Q: What is the target, and where does the binder sit?

A: It is a ShKT domain-containing protein from Strongylus vulgaris. A helical minibinder of 93 residues lies against target helices and neighbouring loops that mix hydrophobic and charged side chains. All structures and outcomes here are computed predictions, untested by experiment.

Q: Here is the target: MMSLLLFAILLGSSLAQQAPVDNNCTDAQLKYDATAVNCEDKLSGTECENIFGKTKAEVGKDAKDREAKCFLTADKKQTSDQVKRFAILVCPKTCGFCCQTPEYNCENNHDARIDCSRVTTDMCKDSLWKPILSKDCPKTCGLCLEGVVRMATFV

And the starting binder: MSEKSLKKNLKENIEDYASQLQAAKVVSEIYKDALSLKLIKKIYELLREPLDALIRAVEENIKSEKDKEELIKEVEEIKKEVEEELKKVEAKQ

A model of the two together, with the target as the first chain:
Amino acid sequence: MMSLLLFAILLGSSLAQQAPVDNNCTDAQLKYDATAVNCEDKLSGTECENIFGKTKAEVGKDAKDREAKCFLTADKKQTSDQVKRFAILVCPKTCGFCCQTPEYNCENNHDARIDCSRVTTDMCKDSLWKPILSKDCPKTCGLCLEGVVRMATFV
Amino acid sequence: MSEKSLKKNLKENIEDYASQLQAAKVVSEIYKDALSLKLIKKIYELLREPLDALIRAVEENIKSEKDKEELIKEVEEIKKEVEEELKKVEAKQ
């Protein structure tokens, strides 16, 4: 039993030509959609490139090309929640994980009274619009955390 | 609306930030050759404002003083650890 497990580990290492893939924030063809890149990195573009590599997520690119350092162990053989949580924290746009940041990880209201596709960045920050958009278009504006806290005050 | 549901949601957010702090620690060691001390410092500093906002969310939304004290203590422990990591980074070279 132990010897067979060691053999399987060693064979897996020598046959690990295909790294695991993370298909989060993609369309039905496993290409990055707009939700992959609808936020901003917290570090500079150069800082994110130095950490994760030069391949940036872009709408329409294949998620199989996502930089391994965004979500894999150093040997590239297994996914790592720690690595991925770090990428989400510092460089979610570069790694194509904007849809999994807390601020963007929800859905717009299907019954929204406004068209979320017409919402601008300036509207999301406007003191008059922001309360409305936190209910109607929280994903578009990165206001999903407002929903969690605001949900607790709705009775 | 259930105070229990609110407490559960806030506790999940607290645990998520605790996980992000641990990820920062682990990954900073893995990539220590690619990360300058300035960059490592910036990474830990990214956690300050969200943790302060979480304390304010607890203060504003939790009515039970016992529950409020418990949740704030959990966030303050995370904040203390962030500041401890920042002190390690700021130690002289």

With that binder as the baseline, what does asparagine in place of Asp16 do, together with tyrosine in place of Leu47?

A: Binder Asp16 forms a salt bridge with target Arg85, and binder Leu47 rests on target Leu89. The modelled interface deteriorates. Tyrosine keeps the leucine contact, but asparagine hardly reaches the arginine, and binder Ala23 loses target Phe86. The missing charge pair is a plausible cause, though neither swap is isolated.

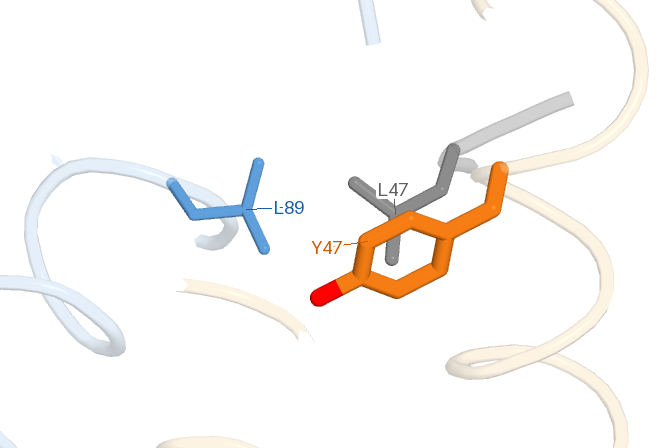
Tyrosine (orange) in place of Leu47 (gray), with target Leu89 (blue). Dashes in these pictures mark polar contacts in a single prediction; the text follows the consensus of the predictions, so the two can differ.

Q: And phenylalanine in place of Leu46?

A: That leucine lies against target Lys42. Here the modelled interface deteriorates, and the mutant cannot be placed reliably. A rigid ring may be too bulky for this spot.

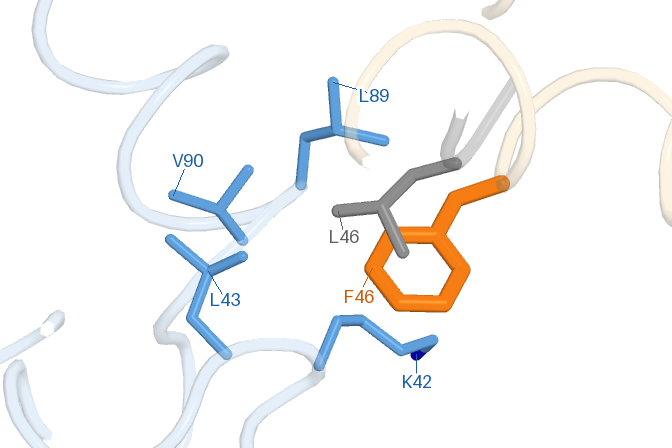
Phenylalanine in place of Leu46, with target Lys42, Leu43, Leu89 and Val90.

Q: What about serine in place of the binder's Lys42 and glutamine in place of Ile43?

A: The lysine touches target Leu43 and pairs with target Glu47, while the isoleucine covers target Phe86 and Val90. The modelled interface deteriorates sharply, leaving no dependable pose. Giving up a salt bridge and hydrophobic packing together may be too costly.

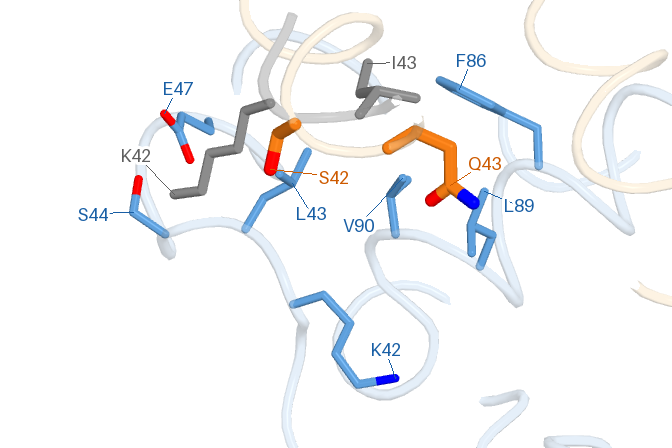
Serine and glutamine in place of binder Lys42 and Ile43, laid onto the baseline pose, with target Leu43, Glu47, Phe86 and Val90.

Q: Arginine in place of both Leu39 and Lys42 of the binder?

A: Leu39 contacts target Leu43, Glu47 and Ile51, and the lysine shares the first two. The modelled interface deteriorates. The pose is uncertain, but long charged side chains may suit this partly hydrophobic patch poorly, despite the nearby glutamate.

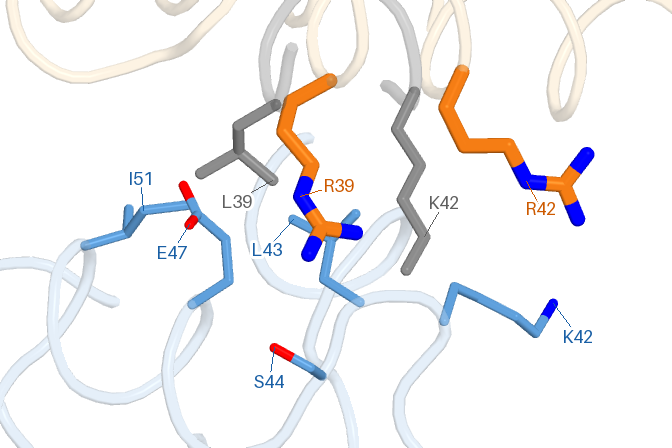
Arginines in place of binder Leu39 and Lys42, with target Leu43, Glu47 and Ile51.

Q: Serine in place of Asn13, with phenylalanine in place of Leu39?

A: Asn13 grazes target Leu145, and Leu39 occupies the patch just described. With this pair the modelled interface deteriorates, and no trustworthy arrangement emerges. The ring might crowd the patch, although the serine could also contribute.

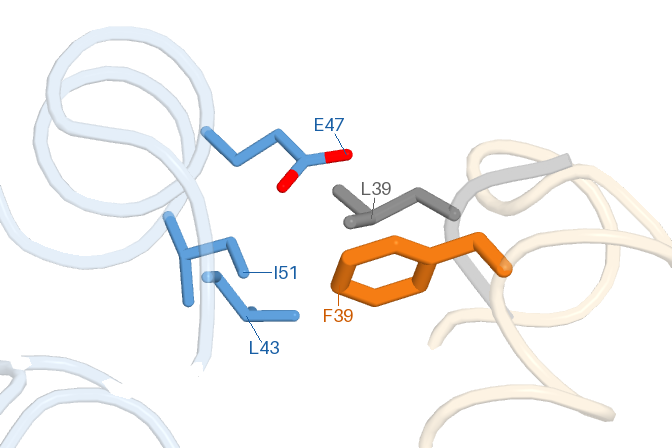
Phenylalanine in place of Leu39, with target Leu43, Glu47 and Ile51.

Q: How about valine in place of Ala23 and glutamine in place of Asn61?

A: Ala23 nestles among target Gln82, Arg85 and Phe86, whereas Asn61 only brushes target Val149. The modelled interface deteriorates, with the binder's position unresolved. Possibly the alanine's niche has no room for a branched side chain.

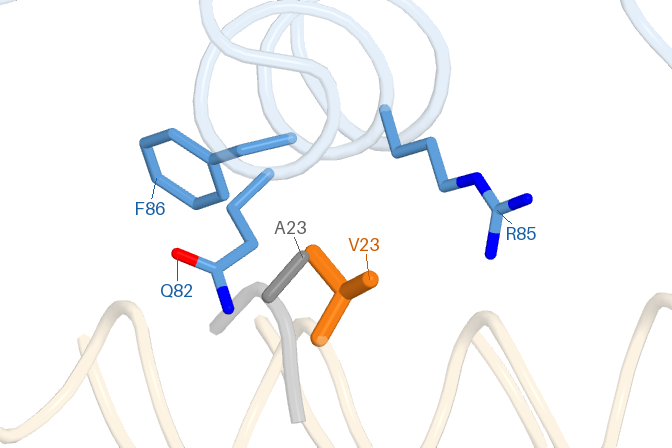
Valine in place of Ala23, with target Gln82, Arg85 and Phe86.

Q: Glutamine in place of Met1, and valine in place of Leu39?

A: Met1 lightly touches the target's C-terminal tail, and Leu39 sits on target Leu43, Glu47 and Ile51. The modelled interface improves greatly, making this mutant the baseline. Glutamine has no lasting contact, and valine keeps target Leu43 and Glu47. The binder shifts: its Val27 gains target Gln82, its Ala34 gains target Ile51, and its Tyr31 meets target Phe86 as its Ala23 leaves that ring. The smaller valine may let the helices settle differently, but the swaps are not separated.

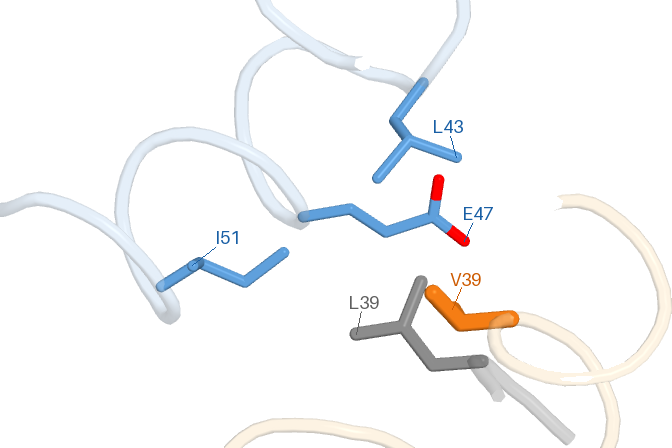
Valine in place of Leu39, with target Leu43, Glu47 and Ile51.

Q: What follows from lysine in place of Leu6 and glycine in place of Ser19?

A: Leu6 skims target Ala152, and Ser19 leans on target Arg85. The modelled interface deteriorates. Lysine finds no steady partner, and glycine scarcely meets the arginine. Reduced packing might matter, but these small changes do not show which swap is responsible.

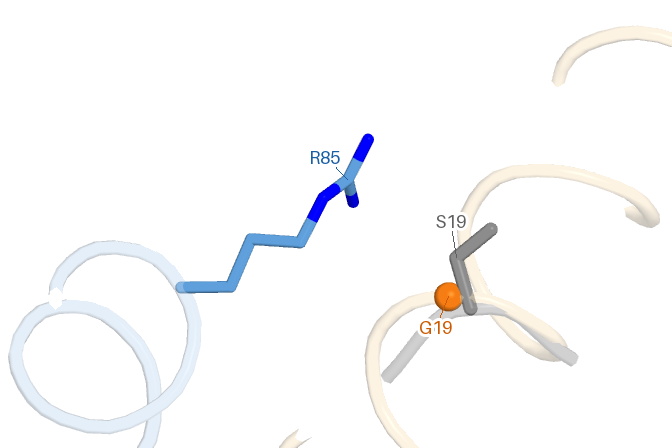
Glycine in place of Ser19, with target Arg85.

Q: Arginine in place of Tyr31, plus threonine in place of Ile43?

A: Tyr31 touches target Ile51, Lys69 and Phe86 and hydrogen bonds to that lysine's backbone. Ile43 covers target Phe86 and Val90. The modelled interface deteriorates. In a shifted pose, arginine bonds to the backbone of target Ile51 but loses the phenylalanine, and threonine loses the valine. The arginine also lies near target Lys69, so repulsion between positive charges may contribute.

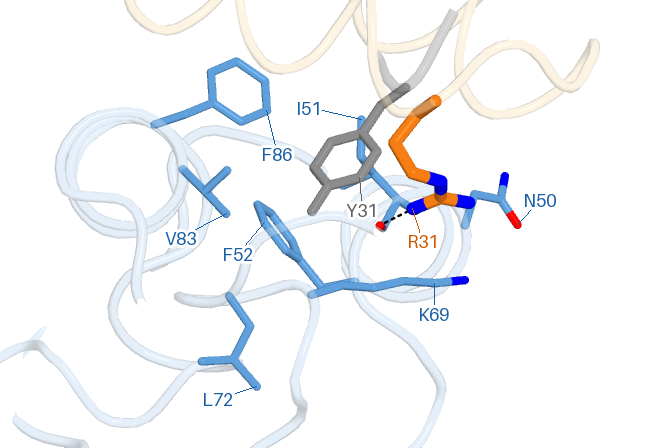
Arginine in place of Tyr31, with target Ile51, Lys69 and Phe86.

Q: And threonine in place of Ile43 alone?

A: Starting from the same contacts with target Phe86 and Val90, the modelled interface holds about level, and the baseline stays. Threonine keeps only the phenylalanine. As the pose moves, binder Tyr31 loses target Ile51 and Lys69, perhaps offset by a new salt bridge from binder Lys38 to target Glu47. This points to arginine as the previous mutant's main liability.

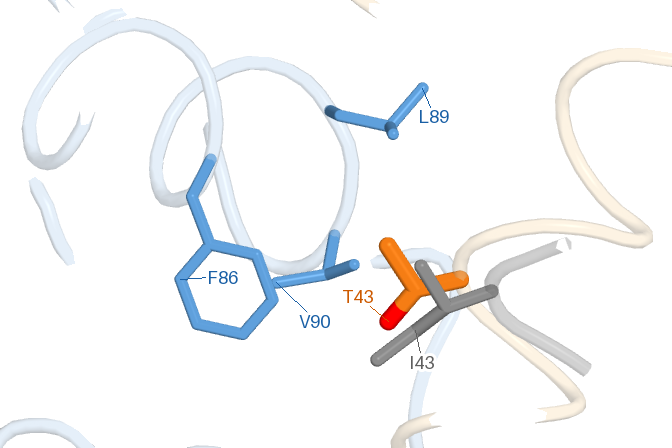
Threonine in place of Ile43, with target Phe86, Leu89 and Val90.

Q: Glutamate in place of Ala34, with arginine in place of Ala57?

A: These alanines touch target Ile51 and Thr153, respectively. The modelled interface deteriorates severely. Glutamate merely grazes target Lys69, while arginine lies against target Leu145 and bonds to its backbone. The binder moves, its Tyr31 losing target Phe86 and its Val39 losing target Leu43. A charge facing hydrophobic target Ile51 may be unwelcome, or the arginine may displace the binder.

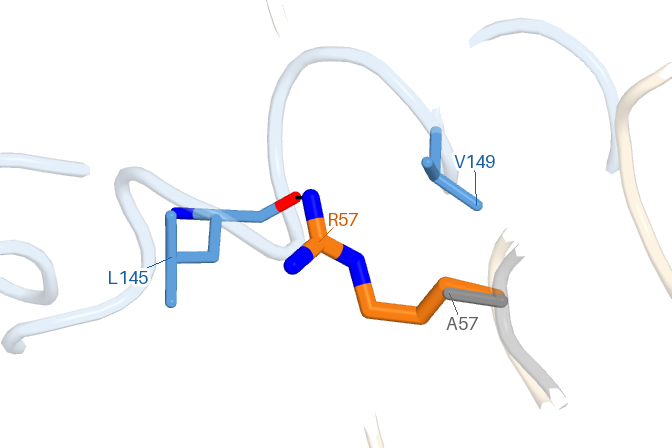
Arginine in place of Ala57, the old binder laid onto the new pose, with target Leu145 and Val149.

Q: Phenylalanine in place of Leu47 and aspartate in place of Leu54?

A: Leu47 rests on target Leu89, and Leu54 has no regular target partner. The modelled interface deteriorates. The pose shifts, yet the ring keeps the same partner and aspartate gains none, so the contacts leave this unexplained.

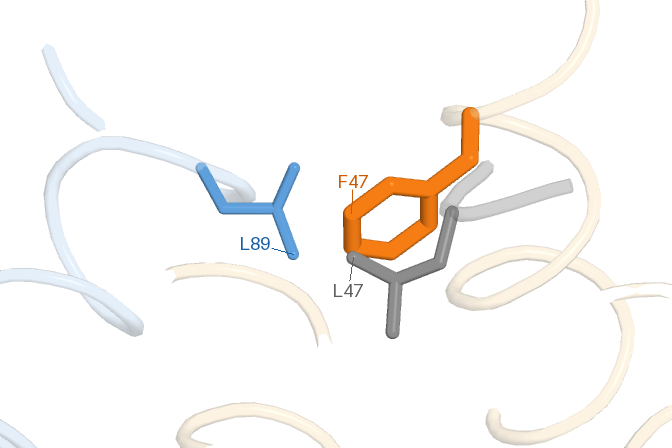
Phenylalanine in place of Leu47, with target Leu89.

Q: Methionine in place of both Tyr17 and Tyr31?

A: Tyr17 makes no steady target contact, while Tyr31 engages target Ile51, Lys69 and Phe86. The modelled interface is essentially unchanged, and neither swap is kept. Binder Met31 retains only the phenylalanine, but a shift lets binder Gln20 hydrogen bond to target Arg85. Gains and losses seem to cancel.

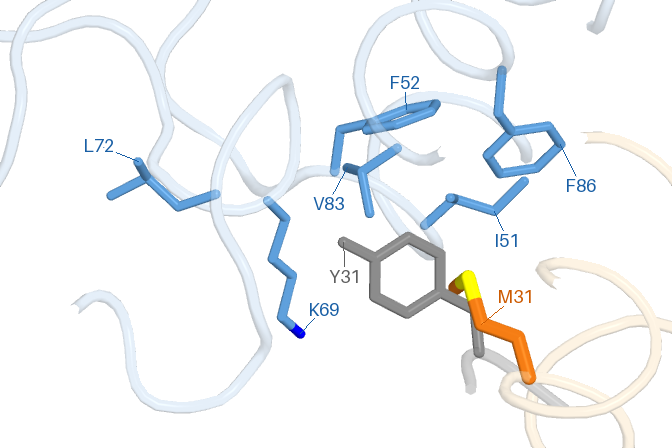
Methionine in place of Tyr31, with target Ile51, Lys69 and Phe86.

Q: What does histidine in place of Ile43 do?

A: The isoleucine still covers target Phe86 and Val90. The modelled interface improves, and this becomes the baseline. Histidine lies against target Phe86 and Leu89 in a shifted pose, where binder Asp16 and Gln20 gain hydrogen bonds to target Arg85, although some packing elsewhere is lost. Its flat ring may fit against the phenylalanine better than branched isoleucine or threonine does.

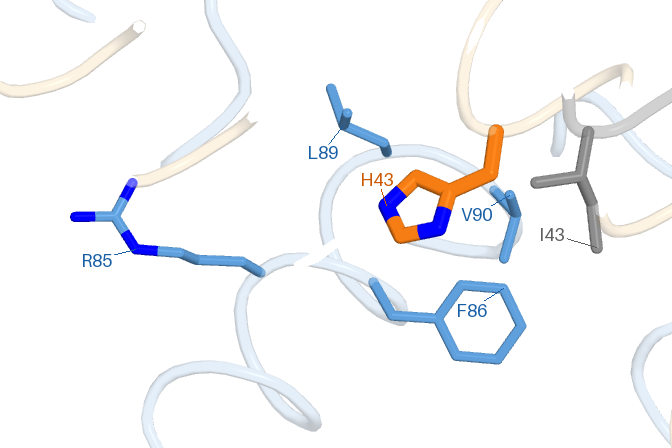
Histidine in place of Ile43, with target Arg85, Phe86, Leu89 and Val90.

Q: Serine in place of Glu12, with glycine in place of Ser19?

A: Glu12 just brushes target Phe154, and Ser19 now hardly touches target Arg85. The modelled interface improves, so both swaps are kept. Serine grazes target Ala152 and Val155, and glycine remains marginal. Binder Asp16 gains target Ala152 and a bond to the backbone of target Thr153, while binder Pro50 gains a backbone hydrogen bond with target Arg150. Binder Gln20 and His43 lose target Leu89. A smaller residue at position 12 may let the target's tail approach, and glycine may cost less now that the serine it replaces no longer packs, but neither is isolated.

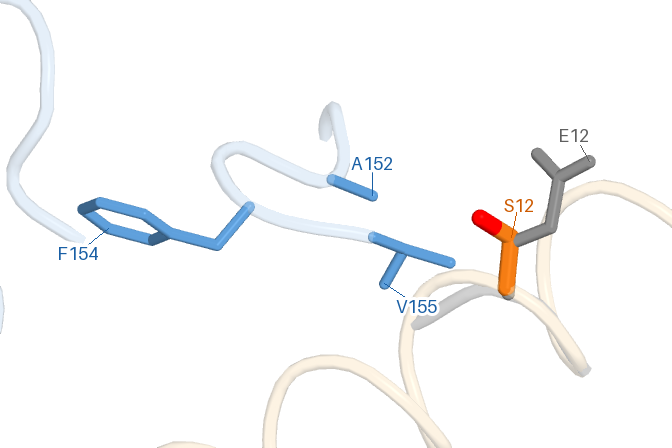
Serine in place of Glu12, with target Ala152, Phe154 and Val155.

Q: Which design is best overall?

A: The binder carrying Gln1, Ser12, Gly19, Val39 and His43, whose modelled interface is confident and greatly improved over the start. Its sequence is: QSEKSLKKNLKSNIEDYAGQLQAAKVVSEIYKDALSLKVIKKHYELLREPLDALIRAVEENIKSEKDKEELIKEVEEIKKEVEEELKKVEAKQ

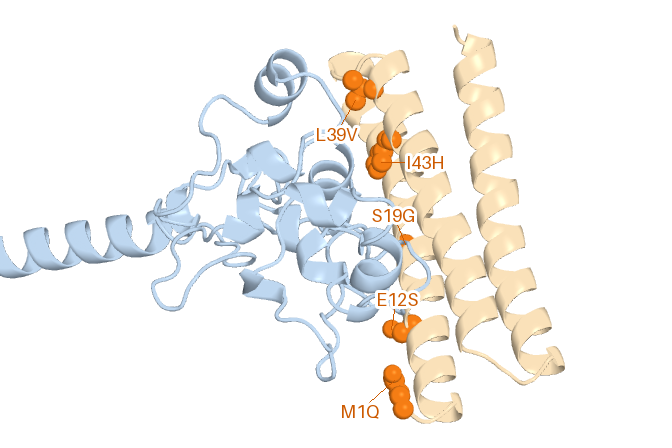
The final complex, with the target pale blue, the binder pale orange and side chains that differ from the start as orange spheres.

Q: What does this target want from a binder?

A: The predictions favor an acidic binder residue at 16 for target Arg85, supported by Gln20 and a small Ala23 on the same helix. They favor compact hydrophobic side chains at binder positions 27, 35 and 39 around target Phe86, with histidine at 43 against that ring, the only improvement traced to a single swap. Leucine at binder position 46 covers target Leu89 and Val90, binder Lys38 pairs with target Glu47, and polar binder residues at 13, 16, 56 and 61 bond to the backbone of the target's tail.

They disfavor phenylalanine at binder position 46 and probably arginine at 31. Less certainly, since those swaps come in pairs, they argue against extra bulk at 23 or 39, aromatic rings at 47, glutamate at 34 and removing the charge at 16.